User: The target is a LUC7-like protein from a bilaterian animal, possibly just one domain, and the design is a 68-residue minibinder.

Target sequence: SGTSGKSAVKFDDANVCKSFLLGCCPHDLLSSTRMDIGECHKMHDVALRADYEIAAKTKDYFYDVDAMEHLERFLNDCDIRVEQAKRRLRETQEELSEEAAVKANKIHDIAEQIGTKLAKAEKFGEQGDVDESLKLMAEVEELKKQKLSAELEYRTSLPSSSYQQQKLRVCEVCSAFLGIYDNDRRLADHFGGKLHVGFIILRQKLEELRV

Starting binder: GFDVSKYSLEDLEIIFHQAFFNAERNPDDPEAVDAFKRIFEAYKKLGLLGQLEKSIRNDAIEMYKRFR

Backbone model:
């Protein structure tokens, strides 16, 4: 047919990537990132995904079983990288007191909200949805005030000998390194980036498949 | 220079980020600046700059130019 030379192919064909139909193929989600694992050798076709999504409303195809096993192995490898990086950081960075660690985590939580909202605001702006973009930017400005306050509390909890030391942390989602004082552009780049978002999708999908 | 043969790529990534953030926060510290310059030059020679997140890569390049 004029729509595809593959119009005779159905989504249950052995050559069709079932993880792609489920929206969780690592080859697709992580392509062109530093964690790119190469081209998938099975068919990725959005029309077949659409067909599958409709059919799956009324029938269970059990494609989730094979996807779950693949995702578990893949994400376990990422978790190993995270733990190795954490161990290395413990060897090279001064440990925080319990009080300072709590304050650092507060900064990280606010930073994640800022980065996520900035990434969404950029997407809405590109789509011409100016009102939603401006709403998110206003929320970010309020979060930036909270982050500044949290950063000051964190700084005052540090011994003077540790005052200038920049603490790194490892993103538990995608194994990237983050600083505690990252600026807005870095937060948006990380939390809205394909690598981080790709791992979010993979991890969320695995959790869904285990239920 | 920096002897990259002693380190895995994962270790080099940690060293890069530690040196970059430390020099950024302490630009008047000559030891911090020197450590960053050395690892940046090693990263460039190995072709690893492209693996950095875009904002960090851009800032590291600008910071290196400033420090010469």
């Amino acid at each position: 047919s004029g729509t595809s030379g593959k119009s005779a192919v159905k989504f249950d064909d052995a050559n069709v990537c079932k993880s792609f139909l489920l929206g969780c193929c690592p080859h697709d989600l992580l392509s062109s990132t530093r964690m790119d694992i190469g081209e998938c050798h099975k068919m990725h076709d959005v029309a077949l995904r659409a067909d599958y999504e409709i059919a799956a409303k009324t029938k269970d195809y059990f494609y989730d079983v094979d996807a779950m096993e693949h995702l578990e192995r893949f994400l376990n490898d990422c978790d190993i990288r995270v733990e190795q990086a954490k161990r290395r950081l413990r060897e090279t960075q001064e440990e925080l007191s319990e009080e300072a660690a709590v304050k650092a985590n507060k900064i990280h939580d606010i930073a994640e909200q800022i980065g996520t909202k900035l990434a969404k605001a950029e997407k809405f702006g590109e789509q011409g949805d100016v009102d939603e973009s401006l709403k998110l930017m206003a929320e970010v400005e309020e979060l930036k005030k909270q982050k500044l306050s949290a950063e000051l509390e964190y700084r005052t909890s540090l011994p003077s000998s540790s005052y200038q030391q920049q603490k790194l942390r490892v993103c538990e989602v995608c194994s990237a390194f983050l600083g505690i004082y990252d600026n807005d552009r870095r937060l948006a780049d990380h939390f809205g980036g394909k690598l981080h978002v790709g791992f979010i999708i993979l991890r969320q999908k695995l959790e869904e498949l285990r239920v | 220079g920096f002897d990259v043969s002693k380190y895995s790529l994962e270790d080099l990534e940690i060293i890069f980020h530690q040196a970059f953030f430390n020099a950024e926060r302490n630009p008047d510290d000559p030891e911090a600046v020197d450590a960053f310059k050395r690892i940046f030059e090693a990263y460039k020679k190995l072709g690893l700059l492209g693996q950095l997140e875009k904002s960090i890569r851009n800032d590291a390049i600008e910071m290196y130019k400033r420090f010469r």

What is the site like?

Advisor: It combines a hydrophobic patch on the target (Leu89, Leu168, Phe177) with a charged stretch (Arg185, Arg186, Asp189). The binder meets it with helices 1 and 3. Arg34 and all residues numbered above 68 are the target's; the others named are the binder's. Every structure here, and every effect drawn from it, is computed rather than measured.

User: Each trial starts from the incumbent, the best design so far. How does E53V compare with the start in affinity?

Advisor: It is predicted to fall short. Binder Glu53 hydrogen-bonds to target His190, despite lying near the like-charged Asp189. The valine variant has no reliable placement, so its contacts cannot show why.

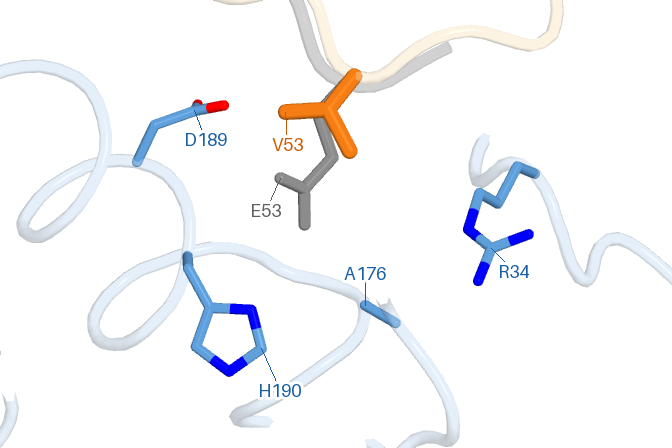
E53V is shown near target Asp189 and His190, with the old side chain gray, the new one orange and target residues blue. These views use one predicted model apiece and draw its polar contacts as dashes; only those that persist from model to model count as bonds in the text.

User: Would Q18E/F20Y/E53D/S55L make a stronger or weaker binder?

Advisor: Far weaker, by prediction. In the incumbent, Gln18 hydrogen-bonds to target Thr92, Phe20 rests against Arg186, and Ser55 hydrogen-bonds to Asp189. Adding charge beside target leucines or removing the serine hydroxyl could hurt, but the variant's position is uncertain.

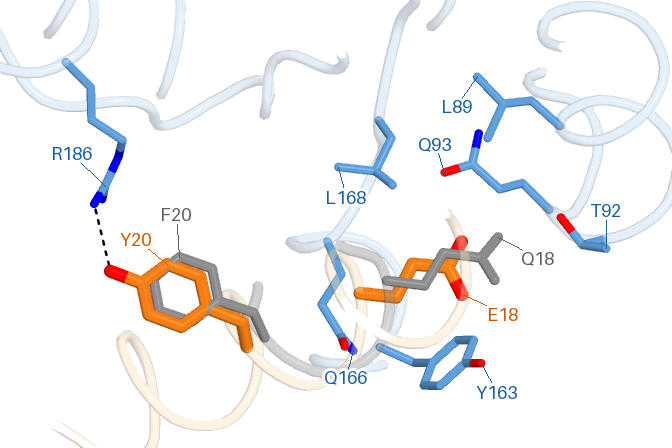
Q18E/F20Y is shown with target Leu89, Thr92, Leu168 and Arg186.

User: True or false: D11Q/I14T/F20Y and the incumbent bind about equally?

Advisor: False; predicted binding is far worse. Binder Ile14 lies against target Arg88 and Phe177, while Asp11 only grazes Arg88. Threonine offers less hydrophobic surface, but with no trustworthy pose and Phe20 also changed, the cause stays open.

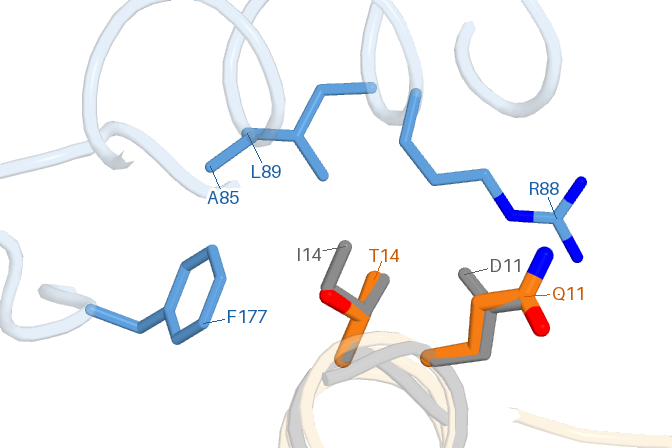
D11Q/I14T, laid onto the earlier design's pose, is shown with target Arg88, Leu89 and Phe177.

User: Is Q18L/F20Y/R25E/E53D affinity-enhancing, affinity-reducing or neutral?

Advisor: Affinity-reducing, as modelled. Leucine cannot keep Gln18's hydrogen bond to target Thr92, and R25E reverses a charge beside Tyr181. Again no dependable complex emerges, so these are only possible causes.

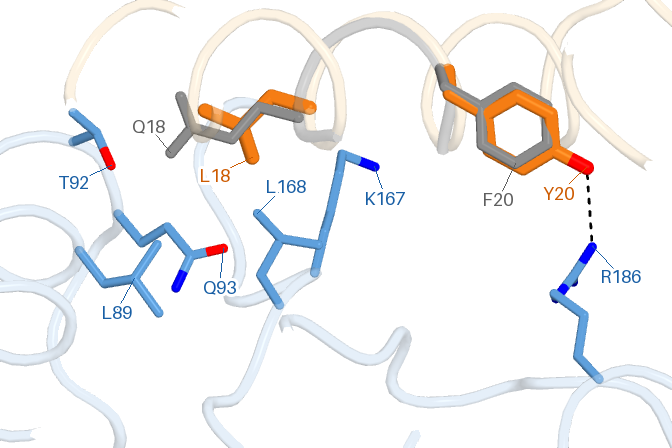
Q18L/F20Y is shown with target Thr92, Leu168 and Arg186.

User: How does I14Y/N22D/E53N compare with the incumbent?

Advisor: Its predicted affinity matches closely, so the starting design stays. Binder Tyr14 reaches further, touching target Leu89 and hydrogen-bonding to Thr92. However, Gln18 loses its own bond to Thr92, Asn53 only brushes His190, and Asp22 makes no lasting contact. Gains and losses may cancel.

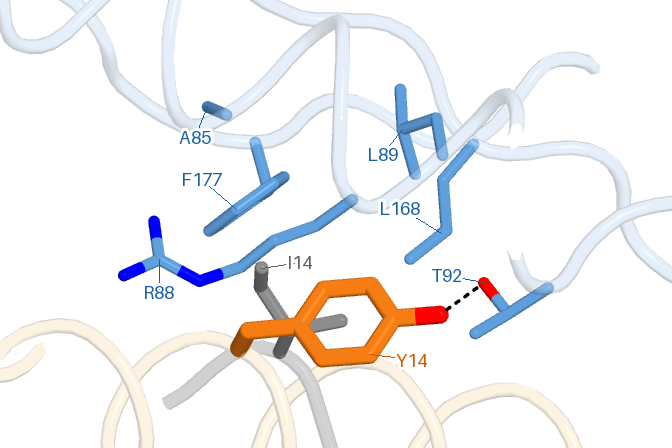
I14Y is shown with target Arg88, Leu89, Thr92 and Phe177.

User: If F21Y were made, would binding be stronger or weaker?

Advisor: Stronger, by prediction, and this becomes the incumbent. The ring still sits on target Leu168 and Gly179 and now also meets Gln166 and Asp182. Tyrosine adds hydrogen bonds to Asp182 and the Gly179 backbone. Its hydroxyl probably helps by satisfying polar groups at the edge of the hydrophobic patch.

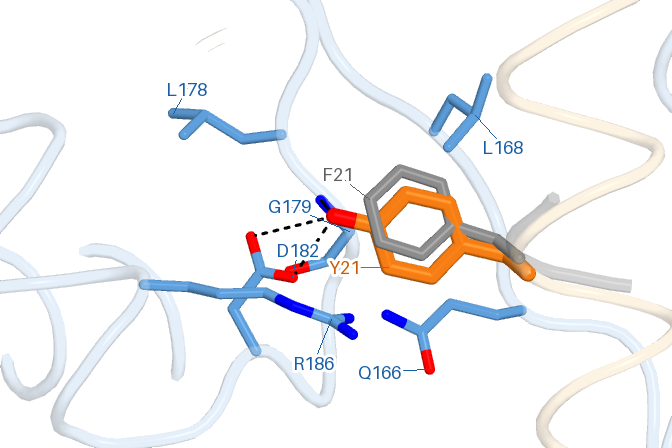
F21Y is shown with target Gln166, Leu168, Gly179 and Asp182.

User: I14V/E24D/R25Q binds about as well as the incumbent. True or false?

Advisor: True, as computed, and the incumbent stays. Binder Val14 still touches target Arg88 and Phe177, and Asp24 keeps the salt bridge to Arg186. Gln25 gives up Arg25's contacts with Tyr181 and the Gln164 backbone, apparently at little cost.

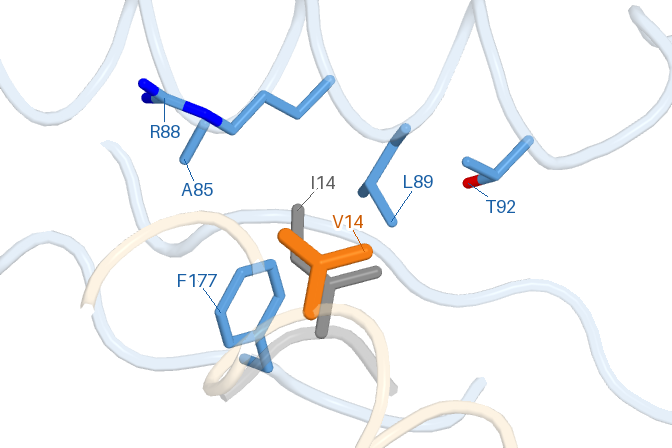
I14V is shown with target Arg88 and Phe177.

User: How would you classify the effect of D11E/E13D/F20N/D59L on affinity?

Advisor: Strongly reducing, in the prediction. Leu59 loses Asp59's salt bridges to target Arg185 and Arg186, and Asn20 loses the ring's contact with Arg186. The bridges from Glu24 to Arg186 and from position 11 to Arg88 also go, while Asp13 keeps Glu13's contacts. Glu53 and Ser55 pick up Arg186, seemingly without replacing its lost partners.

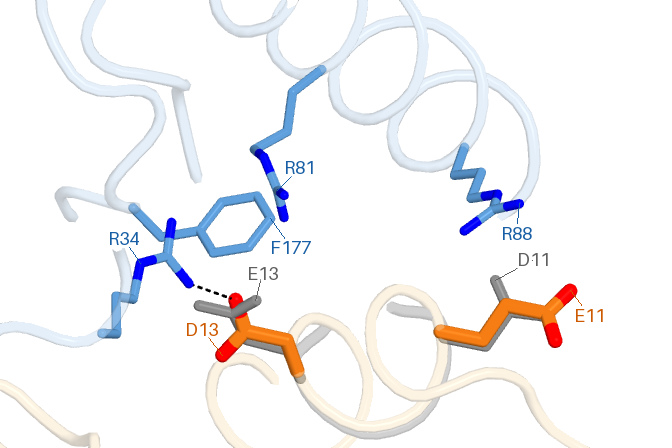
D11E/E13D is shown with target Arg34, Arg88 and Phe177.

User: How does E10H/Q18I/F20Y measure up to the incumbent?

Advisor: Its predicted affinity falls far short. Binder Glu10 hardly reaches target Arg88, whereas Gln18 bonds to Thr92 and Phe20 contacts Arg186. Like the earlier variants containing F20Y, this one cannot be placed reliably. That casts suspicion on the added hydroxyl, although F20Y comes with other swaps each time.

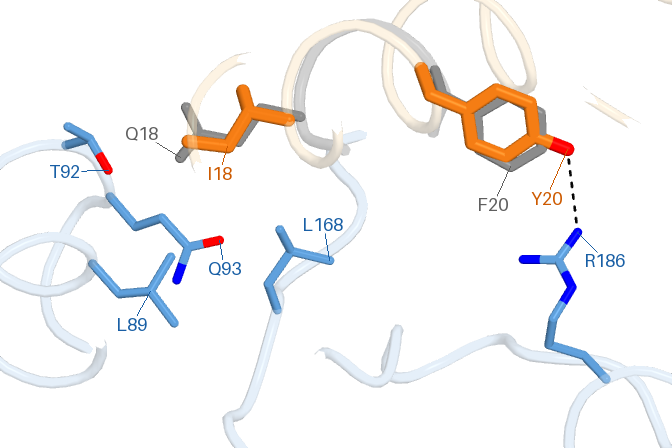
Q18I/F20Y is shown with target Thr92, Leu168 and Arg186.

User: Would S8A/R25F/N26Q/E53A be stronger or weaker?

Advisor: Neither; predicted binding is comparable, and the incumbent stays. Binder Ser8 and Asn26 have only faint contacts to lose, and Phe25 just skims target Tyr181. Ala53 drops the His190 hydrogen bond, so that bond looks dispensable, and its loss alone seems a poor explanation for E53V.

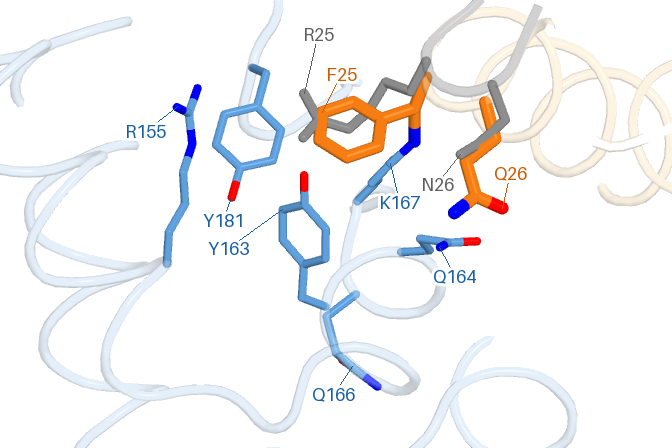
R25F/N26Q is shown with target Gln164, Gln166 and Tyr181.

User: True or false: I14L/Y21F/S55T leaves binding about the same?

Advisor: False; it is expected to bind worse. Binder Leu14 and Thr55 preserve their predecessors' contacts, with Leu14 adding target Leu89. Phe21 loses the hydrogen bonds to Gly179 and Asp182, the likeliest cause given the effect of F21Y alone.

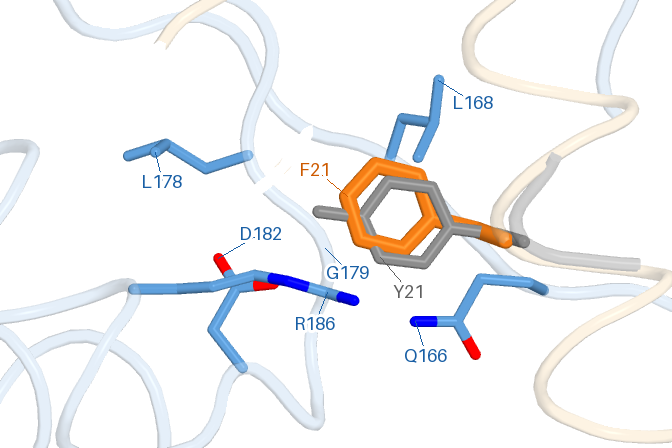
Y21F is shown with target Leu168, Gly179 and Asp182.

User: Does R25E/K54Y/I56D enhance affinity, reduce it or leave it unchanged?

Advisor: It reduces predicted affinity. Glu25 stays against target Tyr181 but loses the bond to the Gln164 backbone, and Tyr54 lacks Lys54's backbone hydrogen bond to Asp189. Asp56, like Ile56, scarcely reaches Arg186, and binder Gln51 leaves target Arg34. No single swap can be blamed.

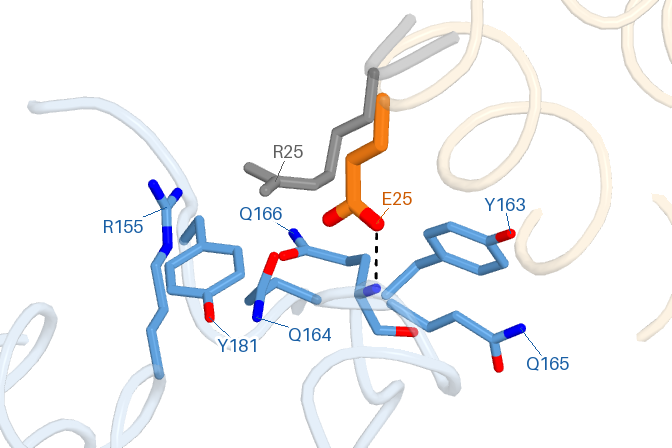
R25E is shown with target Arg155, Gln164 and Tyr181.

User: How does the affinity of L9P/R25H/I56L compare?

Advisor: It is predicted to outperform the incumbent, and all three swaps carry forward. Leu56 settles against target Arg186, which Ile56 only grazes. His25 keeps Tyr181 but loses the Gln164 bond, and position 9 stays off the target. Binder His17 gains contact with Leu168, while Ser55 hydrogen-bonds to the Arg185 backbone and Asp59 to Asn183. Helix 3 may sit better, though no swap is isolated.

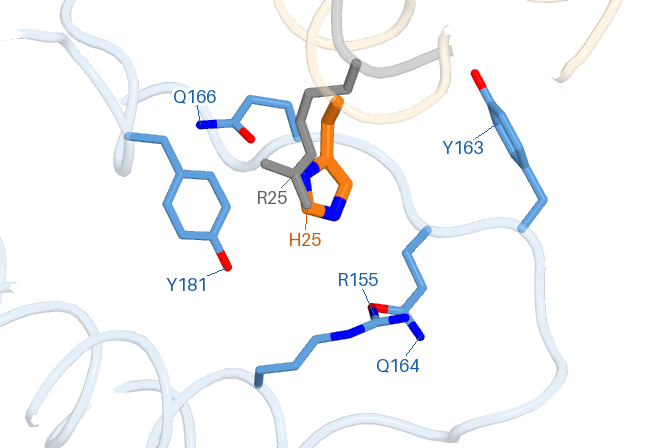
R25H is shown with target Gln164, Gln166 and Tyr181.

User: Would L52S give a stronger or weaker binder?

Advisor: Neither, as modelled, so it is not kept. This binder loop position has no lasting target contact with either side chain. Elsewhere, His25 gains contact with target Gln166 and Ser55 loses its packing against Arg185.

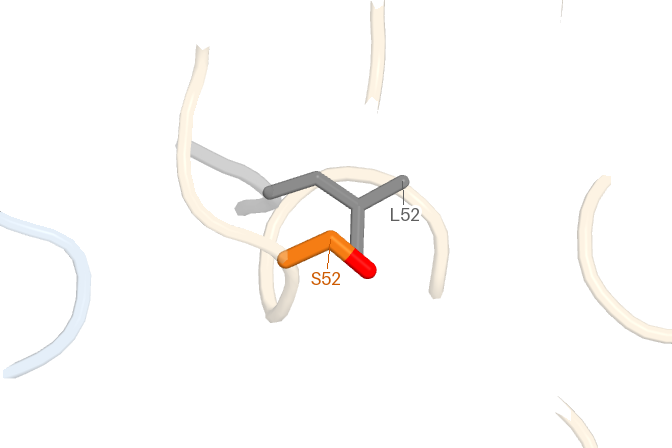
L52S is shown with no target residue close enough to draw.

User: D11E/E24Q/A32S and the incumbent bind about equally. True or false?

Advisor: False; computed binding is far worse. Glu11 keeps the salt bridge to target Arg88, and position 32 stays off the interface, but neutral Gln24 loses the bridge to Arg186. Hydrogen bonds from Tyr21 to Gly179, Ser55 to Arg185 and Asp59 to Asn183 also vanish. Since a variant with Asp24 holds up, the charge at 24 probably matters.

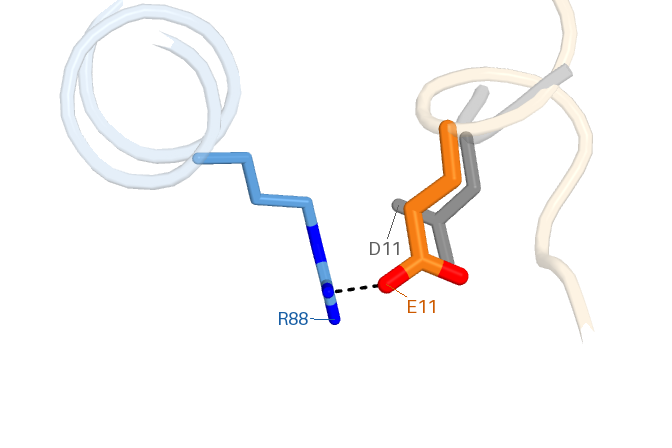
D11E is shown with target Arg88.

User: Is D11E/I14V/Y21F/S55D enhancing, reducing or neutral?

Advisor: Affinity-reducing, by prediction. Phe21 again lacks tyrosine's hydrogen bonds, and Asp55 replaces serine's side-chain bond to target Asp189 with a nearby like charge. Glu11 loses the Arg88 salt bridge, and Val14 retains only Phe177. Any of these could contribute.

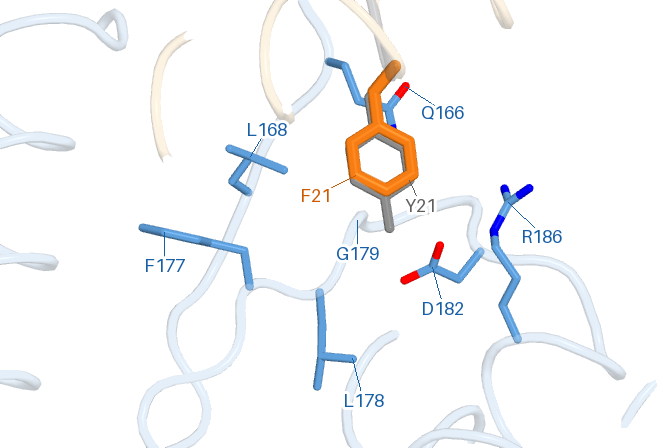
Y21F is shown with target Gln166, Gly179 and Asp182.

User: How does K54R compare with the incumbent?

Advisor: It matches closely in predicted affinity and is not kept. Both side chains are positive, and either residue makes only marginal contact with target Asp189, so little change is unsurprising.

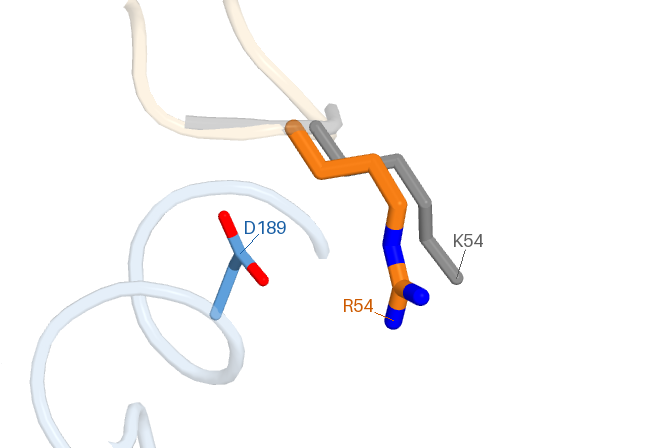
K54R is shown with target Asp189.

User: Would F2I/R38E/K44E/R68Q bind more strongly or more weakly?

Advisor: More strongly, by prediction, and it becomes the incumbent. None of these binder positions steadily touches the target before or after, so contacts do not explain the gain. A more negative binder might suit this arginine-rich site, but that is conjecture.

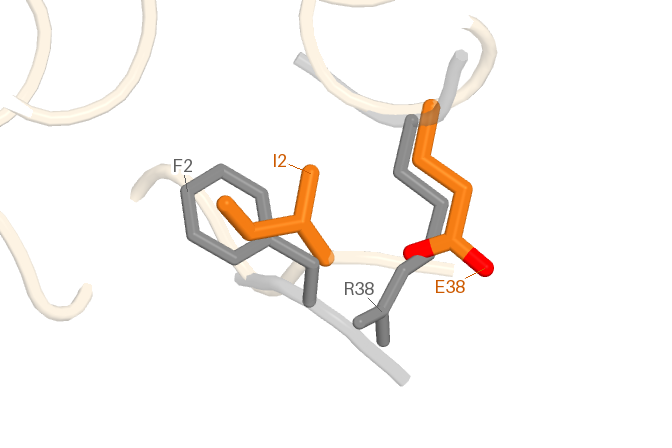
F2I/R38E is shown with no target residue close enough to draw.

User: Which design is best overall?

Advisor: This last incumbent, carrying F2I/L9P/F21Y/R25H/R38E/K44E/I56L/R68Q. It is predicted to bind far better than the start, with a confidently modelled interface.

Final binder: GIDVSKYSPEDLEIIFHQAFYNAEHNPDDPEAVDAFKEIFEAYEKLGLLGQLEKSLRNDAIEMYKRFQ

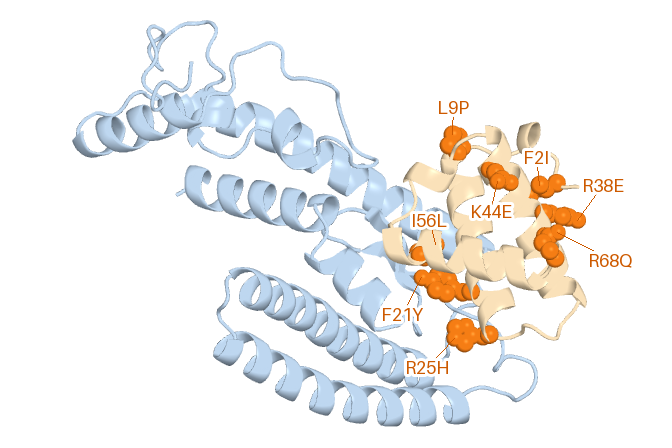
The whole final complex is shown with the target pale blue, the binder pale orange and side chains that differ from the start as orange spheres.

User: What does this target want from a binder?

Advisor: The predictions favor tyrosine at binder position 21, with its ring on target Leu168 and its hydroxyl bonding to Gly179 and Asp182. That is the only gain traced to a single swap.

They also favor surrounding target Arg186 with acids at 24 and 59, which pair with its charge, and with Phe20 and Leu56, which offer nonpolar surface. The evidence there comes from combined swaps. A small hydroxyl-bearing side chain at 55 suits target Asp189. At the hydrophobic patch, the best design keeps a nonpolar residue at 14 and His17 against Phe177, flanked by Gln18 bonding to Thr92 and Asp11 pairing with Arg88. Position 25 accepts varied side chains, and L52S and K54R make little difference.

The predictions disfavor valine at 53 and variants that remove the Tyr21 hydroxyl, neutralize 24 or 59, replace Phe20 with tyrosine or asparagine, or put an acid at 55 beside target Asp189.